# A nanobody against Ankyrin-repeat protein A

A phenylalanine at the end of a helix is the most distinctive residue of the site examined here on Ankyrin-repeat protein A, from Enterobacteriaceae. Around its aromatic ring lies a mixed surface of aliphatic, histidine and acidic side chains.

Target sequence: MFSAIQHKQQNVVEMVYLALSDHARLFGFTAEDIMDFWQHKAPQKYSAFELACELGHRVIAELIFNTLNKMAESFGFTDNPRYIAEKNYMEALLKKASPHTVR

Starting nanobody (VHH): EVQLLESGGGLVQPGGSLRLSCAASGFTAEASLMSWVRQAPGKGPEWVSGIIEQTGETYYARSVKGRFTISRDNSKNTLYLQMNSLRAEDTAVYYCARLNVNLDSGGGLVSSYYRGQGTLVTVSS

Every structure and every judgment about binding came from prediction, and nothing was measured. Residues are numbered sequentially along each chain, without an antibody scheme. All mutations were in the nanobody, and each design was compared with the best up to that point, called the working design. The starting nanobody had no reliable placement on the target.

## 1. E30I+A31K+Y113F

E30I+A31K+Y113F was favored by the calculation and became the working design. The nanobody now settled into a defined position. In CDR3, F113 lay against the target's H23, L26 and F27, a patch suited to a nonpolar ring. In CDR1, I30 grazed target M15 and K31 rested on target V12. This comparison alone could not apportion the gain among the mutations.

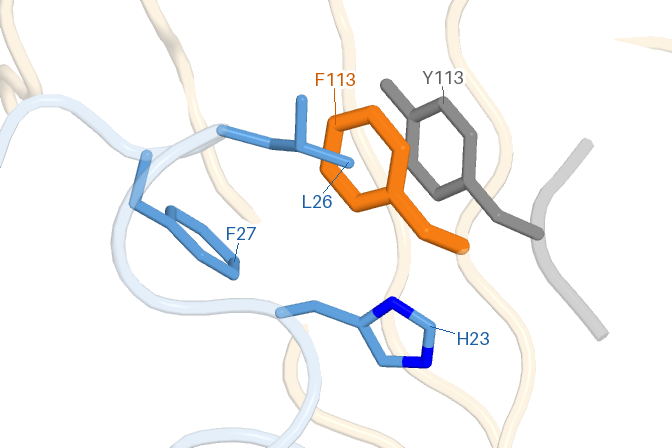
Y113F is shown with the old side chain in gray, the new one in orange and target H23, L26 and F27 in blue. Each close-up shows one of several predicted models, with close polar atoms joined by dashes; only those that persist from model to model count as bonds in the text.

## 2. S32A+T55V+S112G

S32A+T55V+S112G was far less likely to bind, by the model, and was dropped. S32 had only brushed target V16, S112 had brushed target H23, and T55 had lacked a steady partner. Such light contacts did not explain why the complex became uncertain.

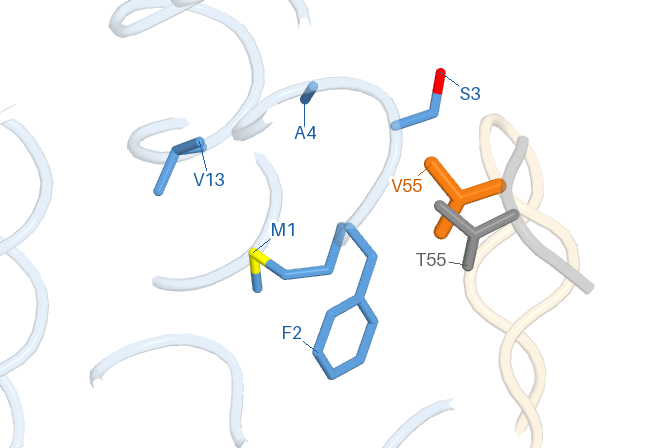
T55V is shown with target M1, F2, S3, A4 and V13.

## 3. Y59D+V101L+S111V

The calculation strongly disfavored Y59D+V101L+S111V, finding no dependable complex. Y59 in CDR2 had lain against target F37 and H40, and V101 in CDR3 against target M15. S111 had touched target A19 and formed hydrogen bonds to target D22 and H23. Replacing a ring with a charge could have been costly, as could losing the serine hydroxyl.

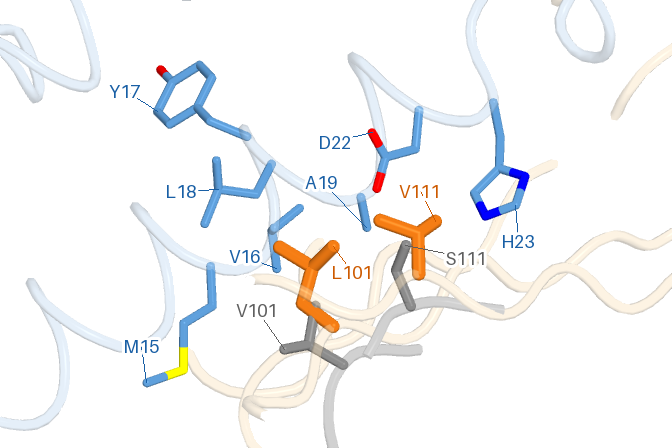
V101L+S111V is overlaid on the earlier pose, near target M15, A19, D22 and H23.

## 4. L33Y+Y59H+S111M

L33Y+Y59H+S111M was far inferior by the score, and its placement was unresolved. L33 in CDR1 had sat among the target's V16, F27 and F37, nonpolar surroundings for a tyrosine hydroxyl. Histidine offered target F37 and H40 a smaller, more polar ring, and methionine could not reproduce the serine's hydrogen bonds to target D22 and H23. Any of these might have contributed.

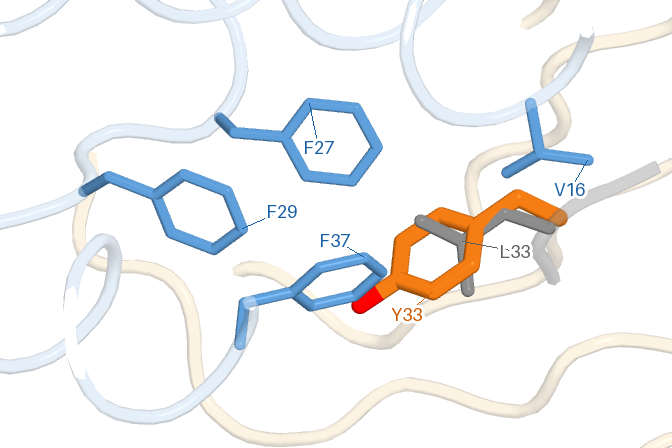
L33Y is overlaid on the earlier pose, among target V16, F27, F29 and F37.

## 5. Y59I

Y59I alone was predicted to be very harmful. Without the tyrosine against target F37 and H40, the nanobody had no convincing position. Hydrophobicity was apparently insufficient here, perhaps because a branched chain fits those rings less well than a flat one.

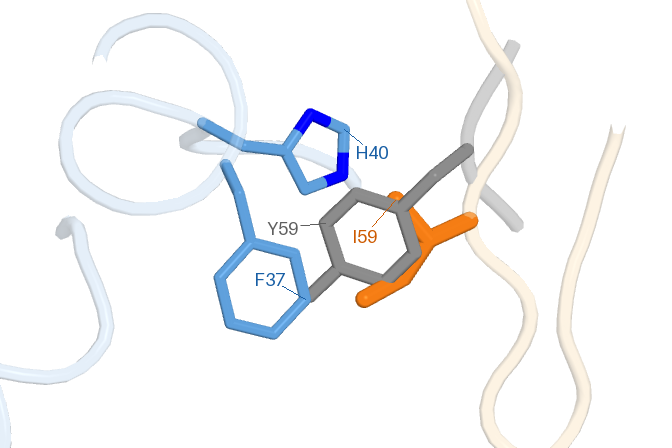
Y59I is shown beside target F37 and H40.

## 6. S32E+T55F+E57V

By the model, S32E+T55F+E57V was much less likely to bind, and no clear complex emerged. It put a charge where S32 had skimmed target V16, added bulk at the unengaged T55, and removed the glutamate that had rested on target H40 and A42. Their effects could not be separated.

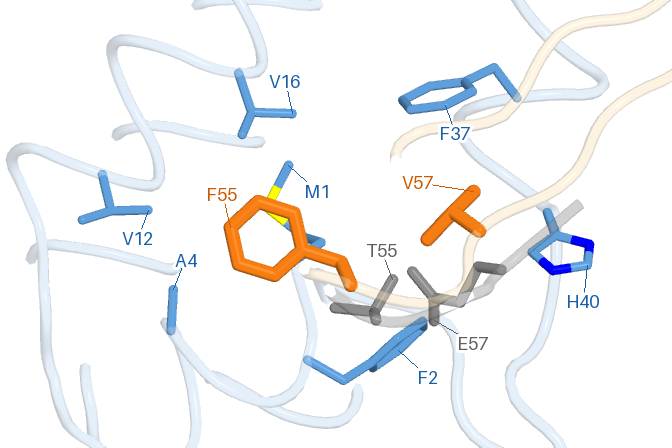
T55F+E57V is shown with target residues including V12, V16, F37 and H40.

## 7. I30E

The reversion I30E was heavily disfavored by the calculation. Although I30 had made only glancing contact with target M15, restoring glutamate was enough to leave the placement undefined. A negative charge was probably unwelcome beside this nonpolar surface, and the result identified E30I as an important part of design 1.

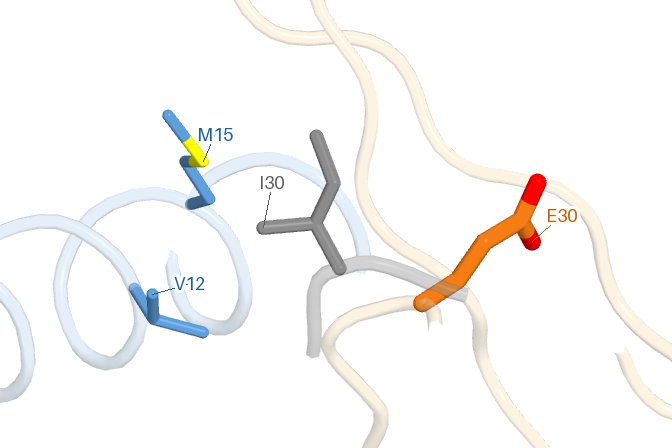
I30E is overlaid on the earlier pose, near target V12 and M15.

## 8. Y59M

Y59M proved far inferior by the score and gave no trustworthy arrangement. Methionine is flexible and often sits well against aromatic rings, yet it did not replace tyrosine at target F37 and H40. This again suggested a need for the tyrosine's shape, its hydroxyl or both.

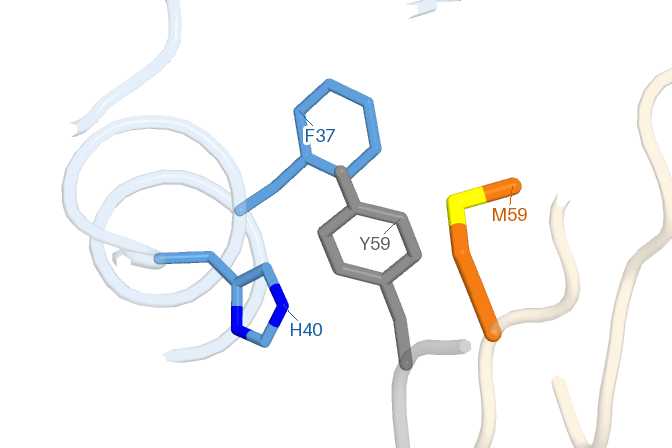
Y59M is shown next to target F37 and H40.

## 9. I30L+Y59W+F113H

I30L+Y59W+F113H was predicted to do great harm, leaving the complex uncertain. Leucine reshaped the side chain near target M15, tryptophan enlarged the ring at target F37 and H40, and histidine brought polarity to target H23, L26 and F27. Keeping each side chain broadly aliphatic or aromatic did not suffice, though no single mutation could be blamed.

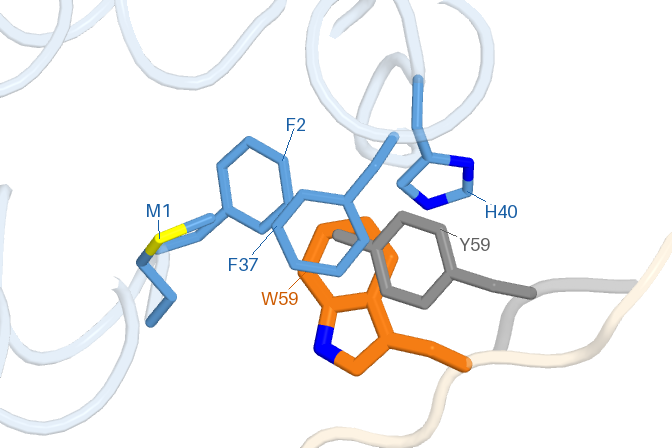
Y59W is shown with target M1, F2, F37 and H40.

## 10. K31A

The reversion K31A made the nanobody far more likely to bind, by the model, and was carried forward. Lysine had contacted target V12, whereas alanine fitted against both V12 and M15. Contacts also appeared elsewhere: I52 met target V13, T55 met target Q9, and A97 met target F27.

The small methyl group plausibly let the nanobody sit closer to the helix than a long, charged chain had allowed. Design 1 had evidently advanced despite A31K. The working design now differed from the start by E30I+Y113F.

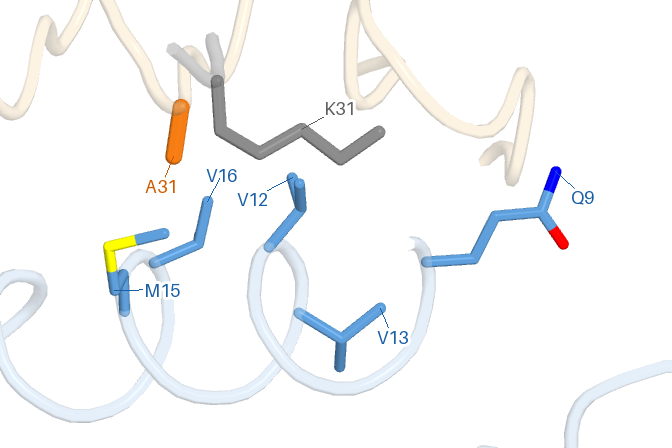
K31A is shown with target Q9, V12, V13, M15 and V16.

## 11. S112G

S112G was predicted to be harmless, but brought no advantage and was not kept. Glycine brushed target H23 much as serine had. The neighboring S111 lost its hydrogen bond to target D22, suggesting that neither this bond nor the S112 side chain mattered much.

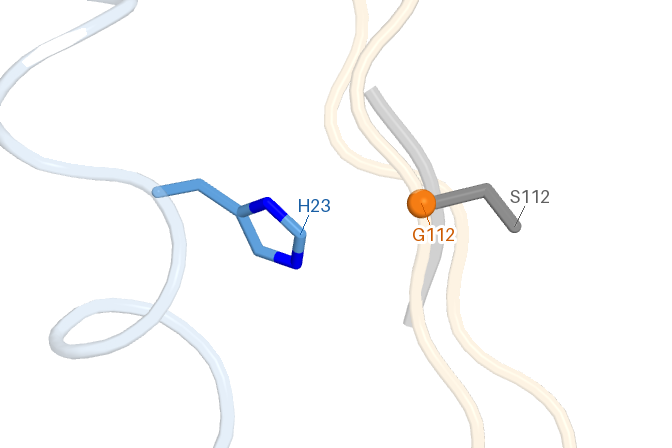
S112G is shown beside target H23.

## 12. I30V

I30V was about equal by the score, and the working design retained isoleucine. I30 by now lay firmly against target M15, and valine preserved that contact, although V101 lost its own contact with the same methionine. Either branched, nonpolar side chain seemed adequate where glutamate had not been.

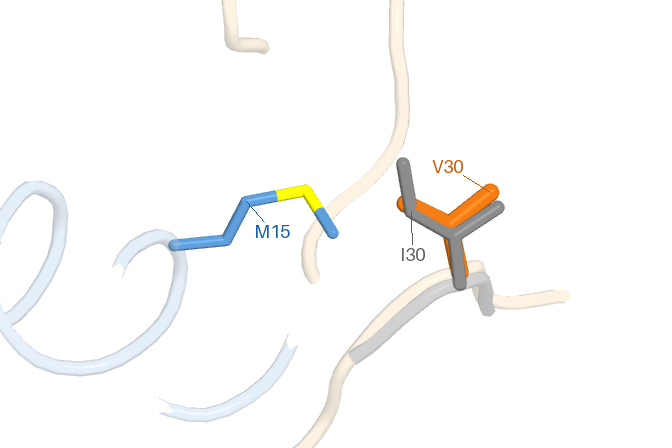
I30V is shown beside target M15.

## 13. L33W+T55N+L99Q

L33W+T55N+L99Q was strongly disfavored by the calculation and could not be placed reliably. L99 in CDR3 had nestled among target A19, L20, H23 and F27, where a glutamine amide might be costly to bury. Tryptophan also added bulk near target F37, and asparagine replaced the threonine lying on target Q9 and V12, so the cause remained ambiguous.

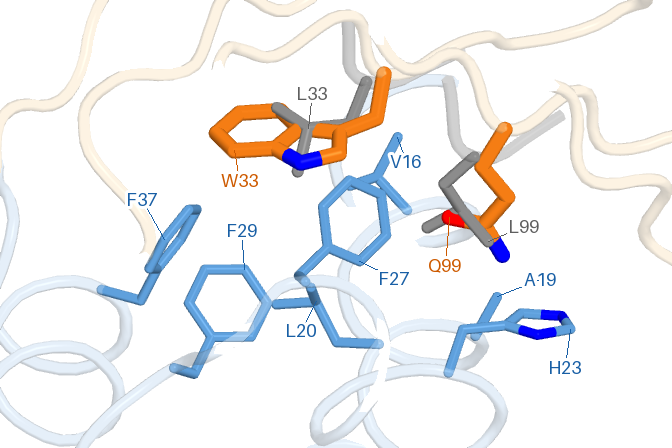
L33W+L99Q is overlaid on the earlier pose, among target V16, A19, L20, H23, F27, F29 and F37.

## 14. F113R

With F113R, binding was far less likely by the model, and the defined pose disappeared. The phenyl ring had covered target H23, L26 and F27. A charged guanidinium group was presumably a poor substitute on this largely nonpolar patch.

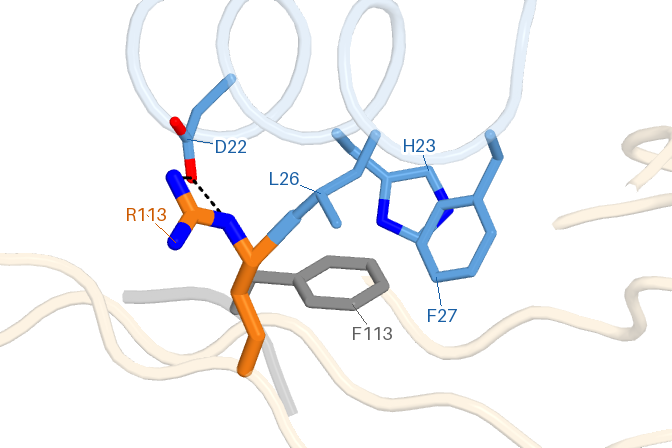
F113R is shown with target D22, H23, L26 and F27.

## 15. L33F

The calculation neither favored nor disfavored L33F, so leucine stayed. In the working design L33 contacted target F37, while phenylalanine also reached target V16, L20, F27 and F29. However, the nanobody's W47 lost contact with target F37, and S111 lost its hydrogen bond to target D22. The larger ring may have redistributed packing without improving the overall fit.

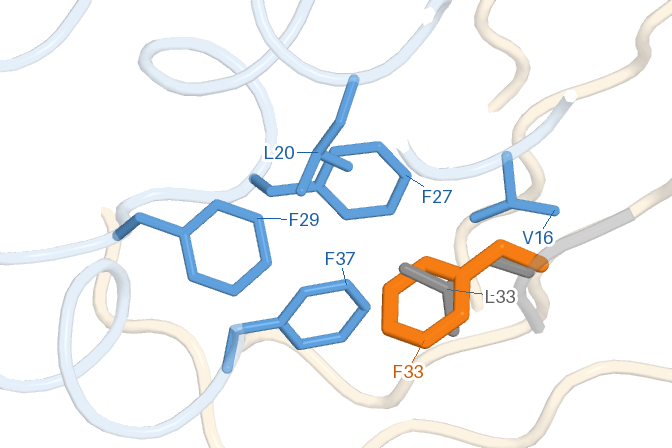
L33F is shown among target V16, L20, F27, F29 and F37.

## 16. L33F+I52P+A97V

L33F+I52P+A97V was much inferior by the score. F33 lay on target L20 and F27, and V97 kept the alanine's contact with target F27. Proline, however, gave up the hold of I52 on target V13 and V16.

Nearby contacts shifted too. A31 left target V12, and T55 left target Q9 and V12 for target M1, whose backbone formed hydrogen bonds with both T55 and E57. Proline may have distorted CDR2, but A97V or the combination could also have been responsible.

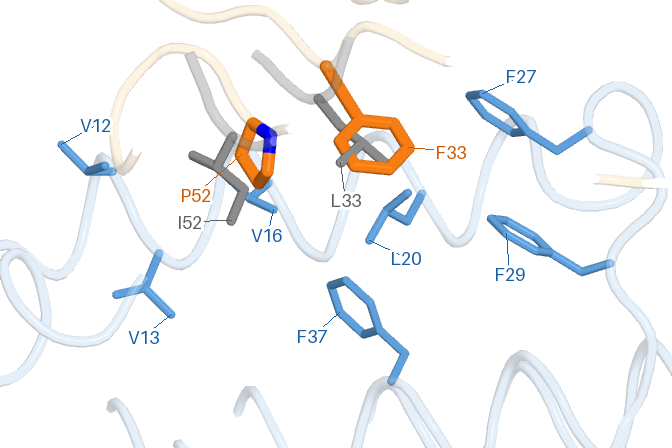
L33F+I52P is shown with target V12, V13, V16, L20, F27, F29 and F37.

## 17. I30E+L33F+S112P

I30E+L33F+S112P was predicted to be severely harmful. F33 contacted target L20, H23 and F37, but E30 lost target M15 and P112 found no lasting partner. In CDR3, L109 also parted from target M15, and S111 lost its hydrogen bond to target H23. The glutamate was a likely contributor, given design 7, although proline may also have strained CDR3.

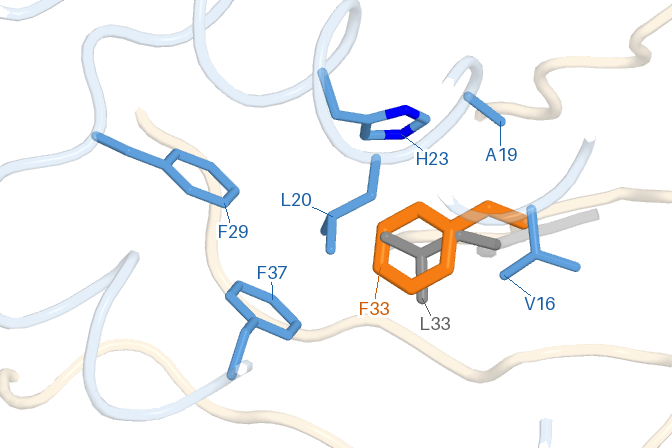
L33F is shown with target V16, A19, L20, H23, F29 and F37.

## 18. Y59V

Y59V was disfavored by the calculation. Valine still touched target F37 and H40, but E57 lost contact with target A42 and S111 lost its bond to target D22. Tyrosine again appeared to fit better than an aliphatic residue. The penalty was milder than for Y59I or Y59M, but those designs had carried K31 and were not directly comparable.

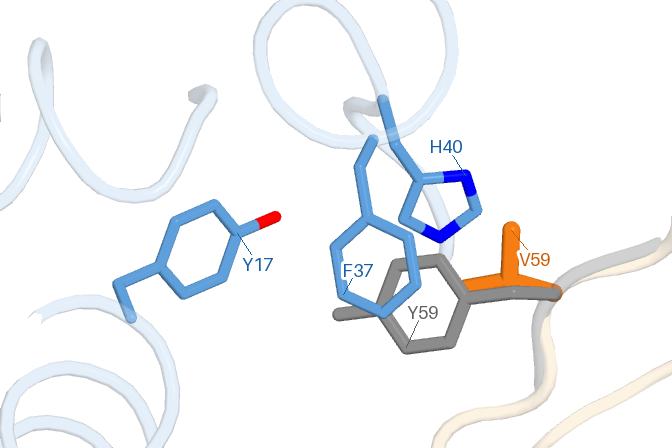
Y59V is shown with target Y17, F37 and H40.

## 19. E57I

E57I was predicted to be helpful and entered the working design. Glutamate had lain against target H40 and A42, with a hydrogen bond to that histidine. Isoleucine instead rested on A42 and P43 of the same target loop, both suitable partners for a hydrocarbon chain.

The backbone of the nanobody's T58 now formed a hydrogen bond to target H40, and Y59 gained one to target Y17, while the bond from S111 to target D22 was lost. Better seating of CDR2 probably outweighed the losses.

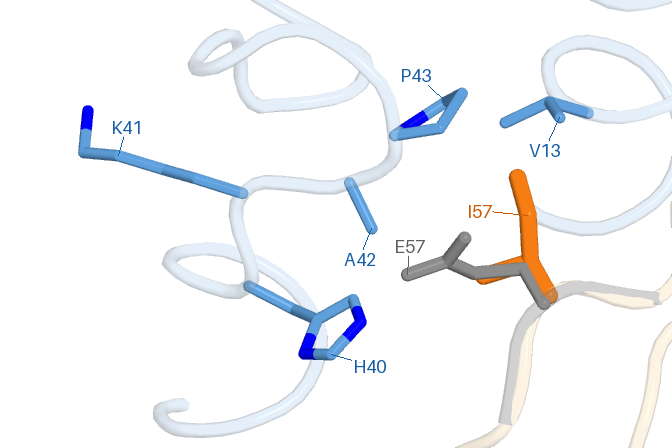
E57I is shown with target V13, H40, K41, A42 and P43.

## What the target asks of a binder

The best design overall was design 19, which carried E30I+E57I+Y113F relative to the start. By the model, it was far more likely to bind than the starting nanobody, and its interface was predicted with confidence.

Final sequence: EVQLLESGGGLVQPGGSLRLSCAASGFTAIASLMSWVRQAPGKGPEWVSGIIEQTGITYYARSVKGRFTISRDNSKNTLYLQMNSLRAEDTAVYYCARLNVNLDSGGGLVSSFYRGQGTLVTVSS

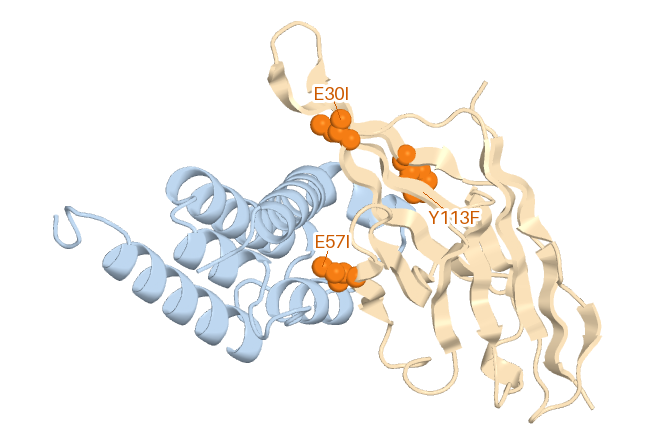
The whole final complex is shown with the target in pale blue, the nanobody in pale orange and the side chains that differ from the start as orange spheres.

The predictions favored a mostly nonpolar enclosure for target F27, formed by the nanobody's S35, V37, W47, A97, L99 and F113. Framework residues contributed polar contacts as well: W47 made backbone hydrogen bonds with target F27 and G28, and R62 formed salt bridges with target E32 and D36, although it lay near the like charge of target R82. Neither framework position was varied.

Along the target helix bearing V12 and M15, the calculation preferred isoleucine or valine at nanobody position 30 and a small alanine at 31. Position 33 accepted leucine or phenylalanine. In CDR2, it favored isoleucine at 57, against target A42 and P43, and tyrosine at 59, against target Y17, F37 and H40. In CDR3, S111 retained a hydrogen bond to target H23, while its bond to target D22 appeared dispensable.

The predictions argued against glutamate at nanobody position 30, lysine at 31 and arginine at 113, each of which brought charge to a largely nonpolar surface, and against aliphatic replacements for Y59. Proline at 52 or 112 and glutamine at 99 were also suspect, but were tested only in combination with other mutations.